A binder for this site on a nitroreductase family protein from the Terrabacteria group faces mixed chemistry: nonpolar side chains that need covering lie beside polar groups, lysines and arginines that need water or a partner. All structures and binding outcomes here are predictions, with no affinity measurements behind them.

Target: MRQYKDIEVEEEKIKNIVEAGRYTPTGGNRQPIRYILVKEKLKEVKELAIQGLYNLALDTDDNDPVRSIYKNTFKKMYKRYKENGNDSLFYDAPLLMIVVGDMSLGGSAYVDGGLAASNMELMAYSQGLGICYNGFFVMASNVEPKIKELLGMSENEAVITSFILGYPDVKYKRTVNRNTAKFEMR

Starting minibinder: GRKERAREMLEEMLDRLQEAPEKADDDEDDREFYKSMIKVVKMAREAFDEGDGGLASEYIELIMEFADAYLDDFDFEDFDFAYDLLLDDQ

Modelled complex:
């Protein structure tokens, strides 16, 4: 979902989404997953992320077509934002949800964070909200240290995943297609 | 069958991407972006022809993701099923 209504999301719905993430079964020991909802600082986070991705693009080698696509996309995103305020990162969504993992406790944070995000997604949809996972923001968080500083994250913490959310303004144009499940009954 | 349809969808994507820069009064960065997109679709075609539908689908998924971020004038809606056909899971 990339188009959102300019309508504030009720705090109760946000709390339900966070609670859905918190009640996700975890397979690890102390694998603290925590959640940061960005609302008031969203413009600051966006600007740091767009700048960080631009700086990454300047350092990216052009000899690989895939890397060239990332490079050109981040340059275009920066140009659009600086010249006319066009937000090609968060699409002017009212909220950014960040799933944070403590990486000092091992690698299970990625699994736990992914499971939490999946439950949060289902809760968002059940309440009439739409989400879009934001891999570009995850990349930005890894290359622009000011993002973690602004969010109060420690050096041992990483953004596991993130998504923008709000009330949808358009129909979904596609669904996720998946392989037939590999399933056996014994 | 499905392999032939997947191959045809890749060729259609290439044809539409190759026509886009010629139709627009775009800047050099836009032309370079389209050029890179064309190269990645060609890599997907090569991977598919070599029997790696998984790698081909990864390249196409990347193309579709960037279409939402970059290509305002390019409608990929007709290619929503290309991802599925490349995985040969139908």
């Amino acid at each position: 979902m990339r188009q959102y209504k300019d309508i504030e999301v009720e705090e109760e719905k946000i709390k339900n989404i966070v609670e859905a993430g918190r009640y996700t079964p975890t397979g690890g020991n102390r694998q603290p997953i925590r959640y940061i909802l960005v609302k008031e600082k969203l413009k600051e986070v966006k600007e740091l992320a767009i700048q960080g991705l631009y700086n990454l693009a300047l350092d990216t080698d052009d000899n690989d077509p895939v890397r060239s696509i990332y490079k050109n996309t981040f340059k275009k995103m920066y140009k659009r934002y600086k010249e006319n305020g066009n937000d090609s990162l968060f699409y002017d969504a009212p909220l950014l949800m960040i799933v944070v993992g403590d990486m000092s406790l091992g690698g299970s944070a990625y699994v736990d964070g992914g499971l939490a995000a999946s439950n949060m997604e289902l809760m968002a949809y059940s309440q009439g909200l739409g989400i879009c996972y934001n891999g570009f923001f995850v990349m930005a968080s890894n290359v622009e240290p000011k993002i973690k500083e602004l969010l109060g994250m420690s050096e041992n913490e990483a953004v596991i995943t993130s998504f923008i959310l709000g009330y949808p303004d358009v129909k979904y144009k596609r669904t996720v297609n998946r392989n037939t499940a590999k399933f056996e009954m014994r | 069958g499905r392999k032939e349809r997947a191959r045809e969808m890749l060729e259609e994507m290439l044809d539409r991407l190759q026509e886009a820069p010629e139709k627009a009064d775009d800047d050099e960065d836009d032309r370079e972006f389209y050029k890179s997109m064309i190269k990645v679709v060609k890599m997907a075609r090569e991977a598919f022809d070599e029997g790696d539908g998984g790698l081909a689908s990864e390249y196409i998924e990347l193309i579709m993701e960037f279409a939402d971020a970059y290509l305002d004038d390019f409608d990929f809606e007709d290619f929503d099923f290309a991802y599925d056909l490349l995985l040969d899971d139908q």

Each mutant is made from, and compared with, the baseline, the best design so far. Residues belong to the binder unless marked as the target's.

What happens with V40->I, D68->R and L87->E? V40 lies against target P65, V66 and I69, D68 against target R2, and L87 against target N179.

Prediction: The set is expected to help and becomes the baseline. I40 keeps the same nonpolar partners, perhaps covering them more fully. R68 sits by target R2 despite their like charges, and E87 grazes target K182. No single mutation can be credited.

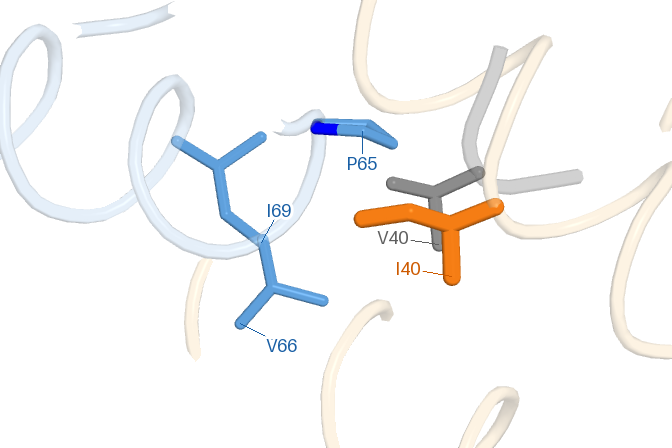
V40->I beside target P65, V66 and I69, with the old side chain gray, the new one orange and target residues blue. In every panel, a dashed line is a polar contact in that particular model; the text follows the consensus of the predictions, so the two can differ.

What about D30->I, I40->L, F66->Y and D72->E? D30 and D72 form salt bridges with target K76 and R80, respectively. I40 covers the nonpolar patch, and F66 meets target I69, Y70, T73 and F136.

Prediction: Computed affinity is far lower. No reliable binding arrangement emerges, so contacts cannot explain why, though removing the charge at position 30 may contribute.

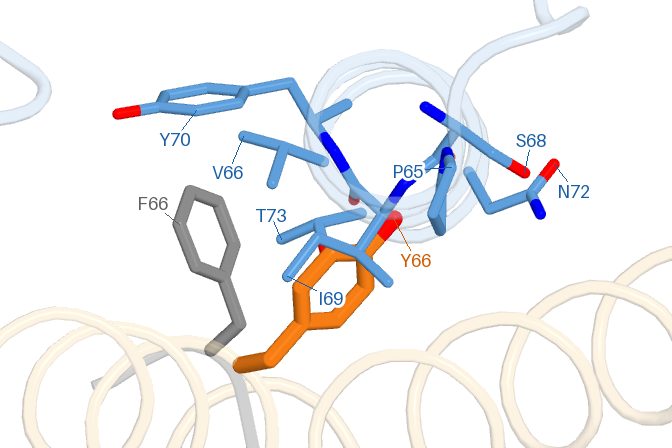
F66->Y, overlaid on the earlier pose, near target I69, Y70 and T73.

How do D29->L and F66->N fare? D29 pairs with target K75 and K79, while F66 rests on target I69, Y70, T73 and F136.

Prediction: The pair is predicted to improve binding greatly and is carried forward. L29 lies along target N72, K75 and K76, plausibly using the lysines' hydrocarbon stems. N66 stays against target I69 and Y70 and hydrogen-bonds to target T73, whose hydroxyl may suit an amide better than a ring. Nearby, E65 gains a hydrogen bond to target Y70 and contact with target F136.

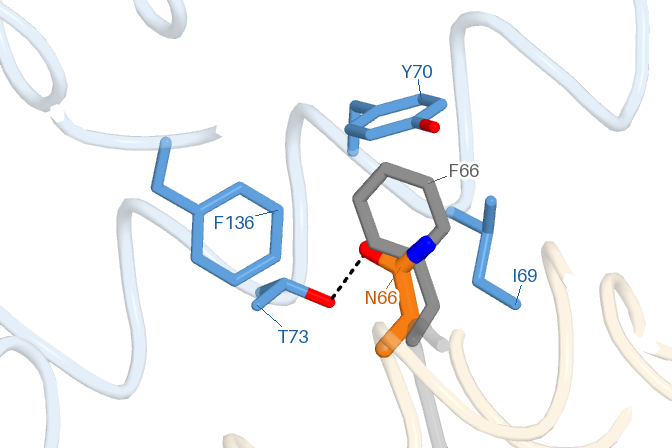
F66->N among target I69, Y70, T73 and F136.

What follows from L29->D and Y70->F? L29 touches target N72, K75 and K76; binder Y70 touches target N72 and K76 and has a backbone hydrogen bond with target R80.

Prediction: Modelled affinity is lower. D29 forms a salt bridge with target K75, and F70 settles against target T73, K76, M77, R80 and S88. The bridge may be a poor trade for leucine's packing.

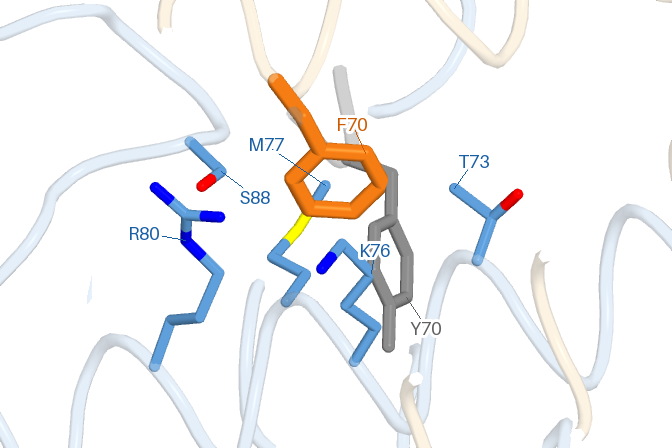
Y70->F near target K76, M77 and R80, with the old binder overlaid on the new pose.

What do E50->A and L62->I do? E50 has no lasting target contact, and L62 sits on target V66 and Y70.

Prediction: Expected binding is essentially unchanged, and the baseline stays. I62 keeps both partners and A50 still has none, suggesting that either branched side chain fits position 62.

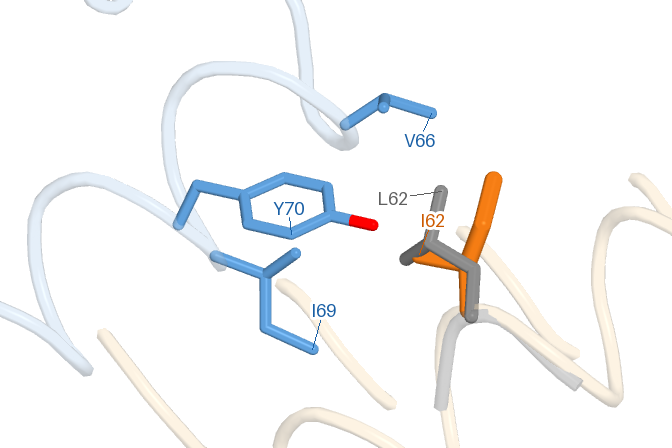
L62->I beside target V66, I69 and Y70.

What about Y59->M, N66->K, F81->W and E87->K? Y59 grazes target V66, N66 hydrogen-bonds to target T73, F81 has no regular partner, and E87 now pairs with target R178.

Prediction: This mutant is expected to hurt binding badly. It cannot be placed with confidence, leaving the cause open, though added lysines may be unwelcome on so basic a surface.

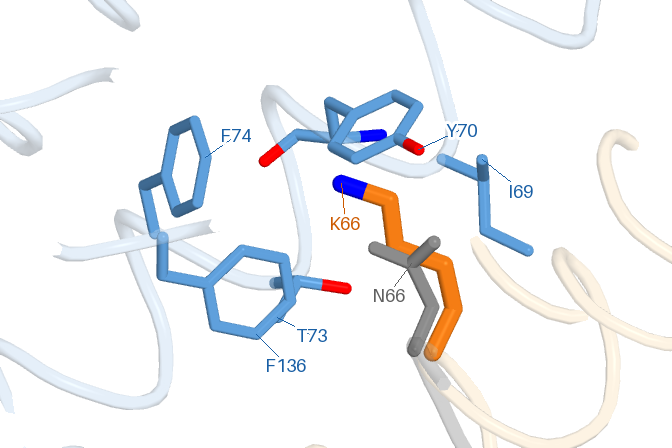
N66->K, overlaid on the earlier pose, near target Y70, T73 and F136.

How do L29->Q, D30->T, L62->Y and R68->I fare? L29 and D30 both engage target K76, L62 meets target V66 and Y70, and R68 lies against target R2.

Prediction: They are predicted to impair binding severely. There is no dependable complex to inspect, but the lost acid or the bulkier ring at position 62 could matter.

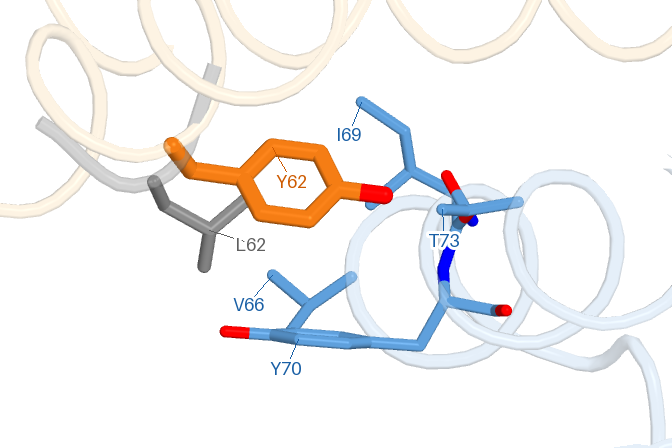
L62->Y, overlaid on the earlier pose, near target V66, I69 and Y70.

What happens with N66->I, D72->W and L85->F? N66 hydrogen-bonds to target T73, D72 pairs with target R80, and L85 brushes target N179.

Prediction: Computed affinity is much lower. The binder's placement is uncertain; one possible cause is that the nonpolar replacements can supply neither that hydrogen bond nor that salt bridge.

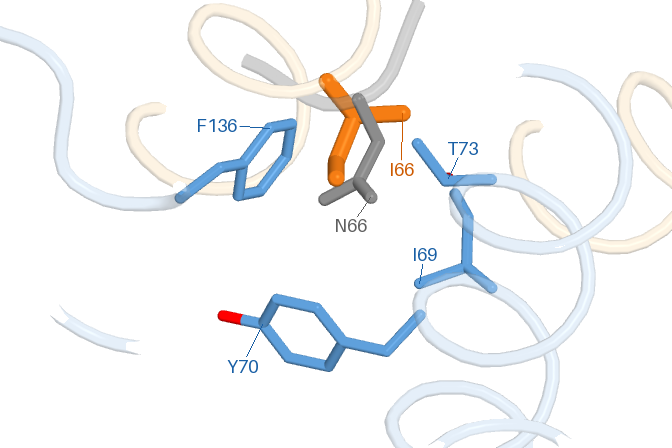
N66->I with target I69, Y70, T73 and F136.

What follows from F33->V, E77->V, D84->T and L85->Y? F33 covers target I69 and N72, and D84 has a backbone hydrogen bond with target N179. E77 and L85 skim target R174 and N179, respectively.

Prediction: The combination is expected to hurt considerably. V33 retains only target N72, T84 and Y85 shift toward target N177, and V77 remains marginal. Valine may be too short to reach target I69.

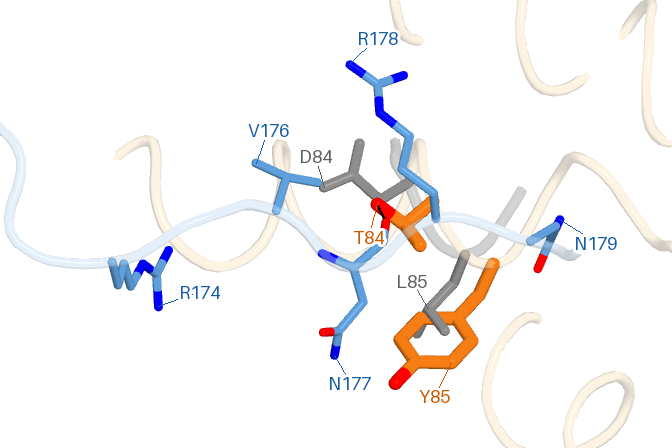
D84->T and L85->Y near target N177, R178 and N179.

What do L62->I, Y70->F, D80->E and D88->A do? L62 touches target V66 and Y70, and binder Y70 meets target N72, K76 and R80. D80 pairs with target R174, and D88 rests on target N179.

Prediction: Modelled affinity is higher, and all four join the baseline. Each position keeps its partners, while Y59 closes onto target V66, so the contacts offer little explanation. The presence of F70 here suggests that L29->D was the liability in their earlier pairing.

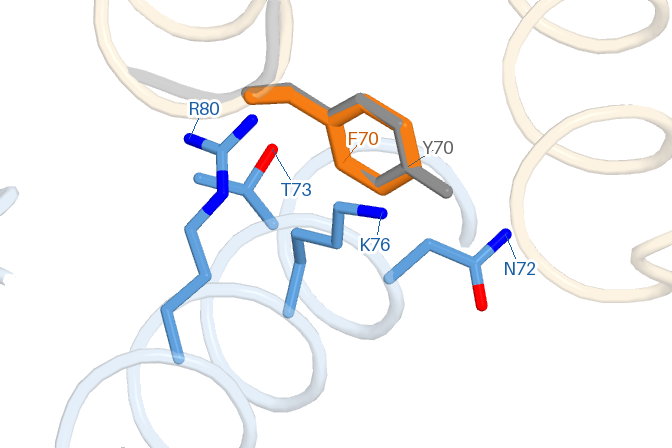
Y70->F beside target N72, T73, K76 and R80.

What about A69->V and D84->E? The old residues make backbone hydrogen bonds with target R80 and N179, respectively.

Prediction: These mutations are predicted to impair binding. Both bonds survive, with V69 adding target T73, K76, M77 and S88, and E84 adding target V176 and N177. However, S36 and F70 lose hydrogen bonds to target S68 and R80, so the extra bulk may unseat other contacts.

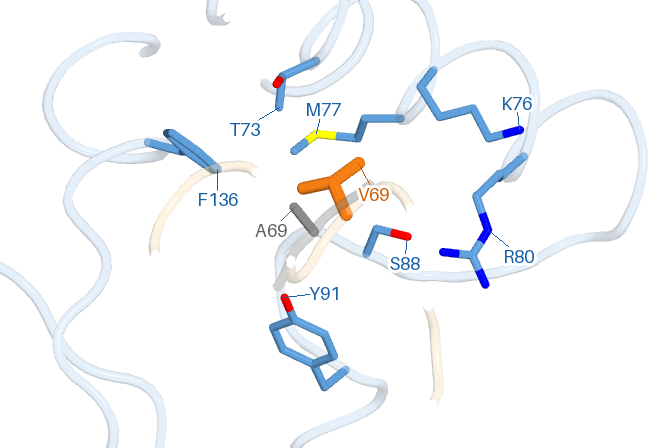
A69->V among target T73, K76, M77, R80 and S88.

How do K39->D, E65->Q, N66->D and D84->E fare? K39 leans on target P65, while E65, N66 and D84 hydrogen-bond with target Y70, T73 and N179, respectively.

Prediction: Expected affinity is far lower. D39 keeps its partner, but Q65 and E84 make only glancing contacts. D66 bonds to target Y70 and leaves target I69 and T73. Disruption of this polar network is a plausible cause.

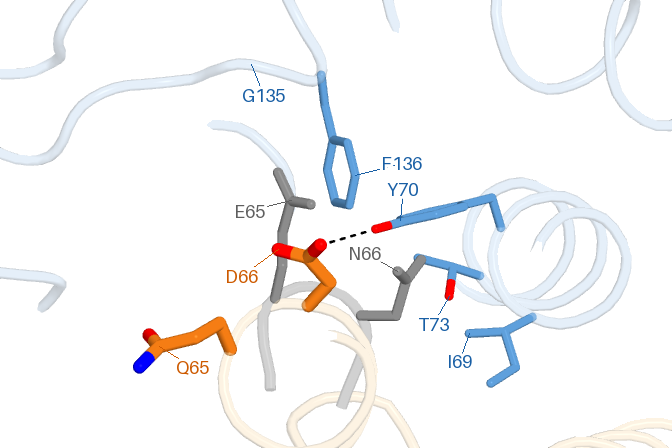
N66->D and E65->Q near target Y70, T73 and F136.

What happens with D27->N, L29->F, I40->F and R68->K? D27 grazes target K79, L29 lines target N72, K75 and K76, I40 covers target P65, V66 and I69, and R68 meets target R2.

Prediction: Together they are expected to hurt greatly. N27 rests on target K79, and K68 gains a backbone hydrogen bond with target R2. F29 shifts to target Y54, K75 and K79, while F40 loses target I69, hinting that rings fit these positions poorly.

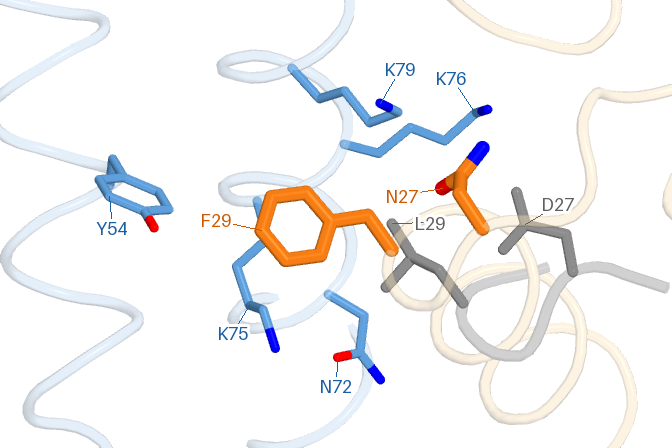
L29->F and D27->N near target Y54, K75 and K79.

What follows from D30->P, F33->H, K39->I and L71->H? D30 pairs with target K76, F33 touches target I69, K39 meets target P65, and L71 skims target R80.

Prediction: Computed affinity drops sharply. P30 touches target K76 without a salt bridge, H33 adds a hydrogen bond to target T73, I39 keeps its partner, and H71 grazes target R2. L29 loses all three partners, possibly because proline disturbs its helix.

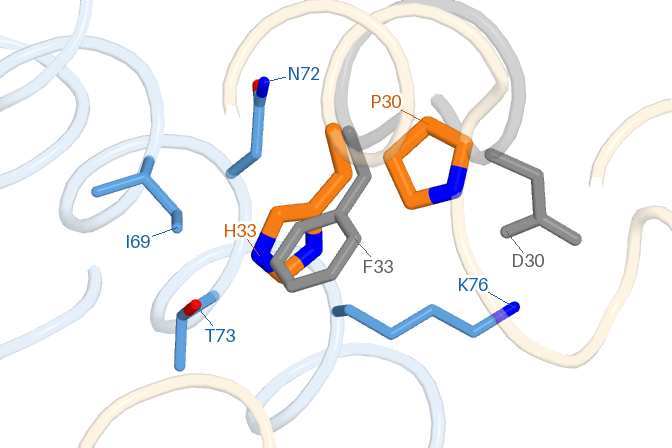
F33->H and D30->P beside target I69, N72, T73 and K76.

What do D30->Q and E77->V do? D30 forms the salt bridge with target K76, and E77 just reaches target R174.

Prediction: The pair is predicted to impair binding strongly. Q30 offers target K76 only a hydrogen bond, and V77 has no stable contact. Every mutant lacking D30 fares much worse, which points to its charge, although none isolates it and E77->V also appears in another large predicted loss.

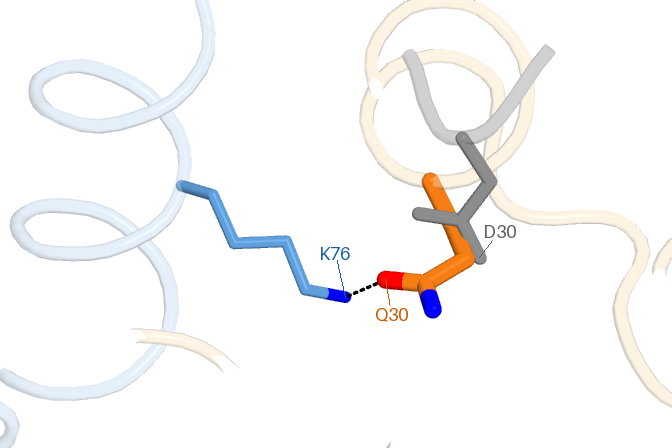
D30->Q beside target K76.

What about F33->Y, L71->P and E77->D? F33 sits on target I69, while L71 and E77 lightly touch target R80 and R174, respectively.

Prediction: Modelled affinity is lower. Y33 moves to target N72, T73 and K76, P71 has no lasting contact, and D77 gains a salt bridge with target R174. Leaving target I69 or stiffening the loop may outweigh that gain.

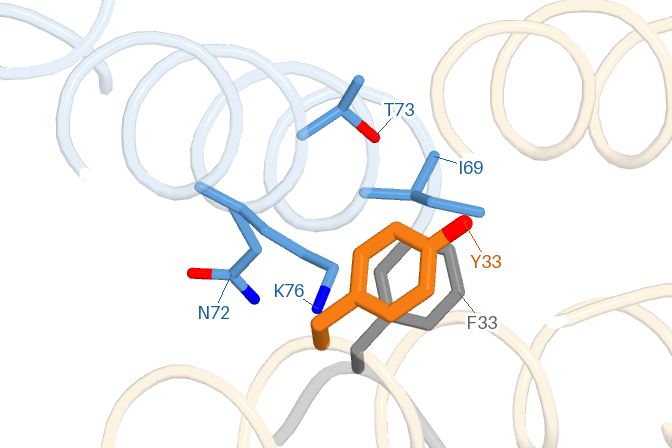
F33->Y near target I69, N72, T73 and K76.

The best design overall carries D29->L, V40->I, L62->I, F66->N, D68->R, Y70->F, D80->E, L87->E and D88->A. It is predicted to bind far better than the start, through a confidently modelled interface.

Final sequence: GRKERAREMLEEMLDRLQEAPEKADDDELDREFYKSMIKIVKMAREAFDEGDGGLASEYIEIIMENARAFLDDFDFEDFEFAYDLLEADQ

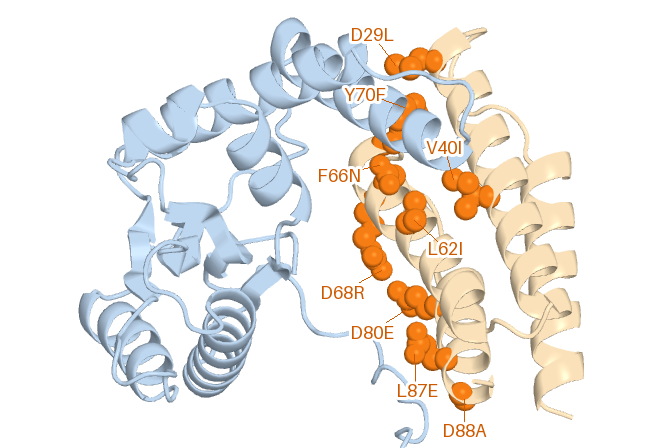
The final complex, with the target pale blue, the binder pale orange and side chains that differ from the start as orange spheres.

What does this target want from a binder? The predictions favor branched nonpolar side chains at 40 and 62 over target P65, V66, I69 and Y70, phenylalanines at 33 and 70, and leucine at 29 along the target's lysine stems. They favor hydrogen bonds from S36, E65 and a small neutral amide at 66 to target S68, Y70 and T73, respectively, and acids at 30, 72 and 80 facing target K76, R80 and R174.

With the caution that mutations come in groups, the predictions argue against removing the acids at 30 and 72, replacing F33 or N66, putting rings at 29, 40 or 62, and enlarging A69 or D84.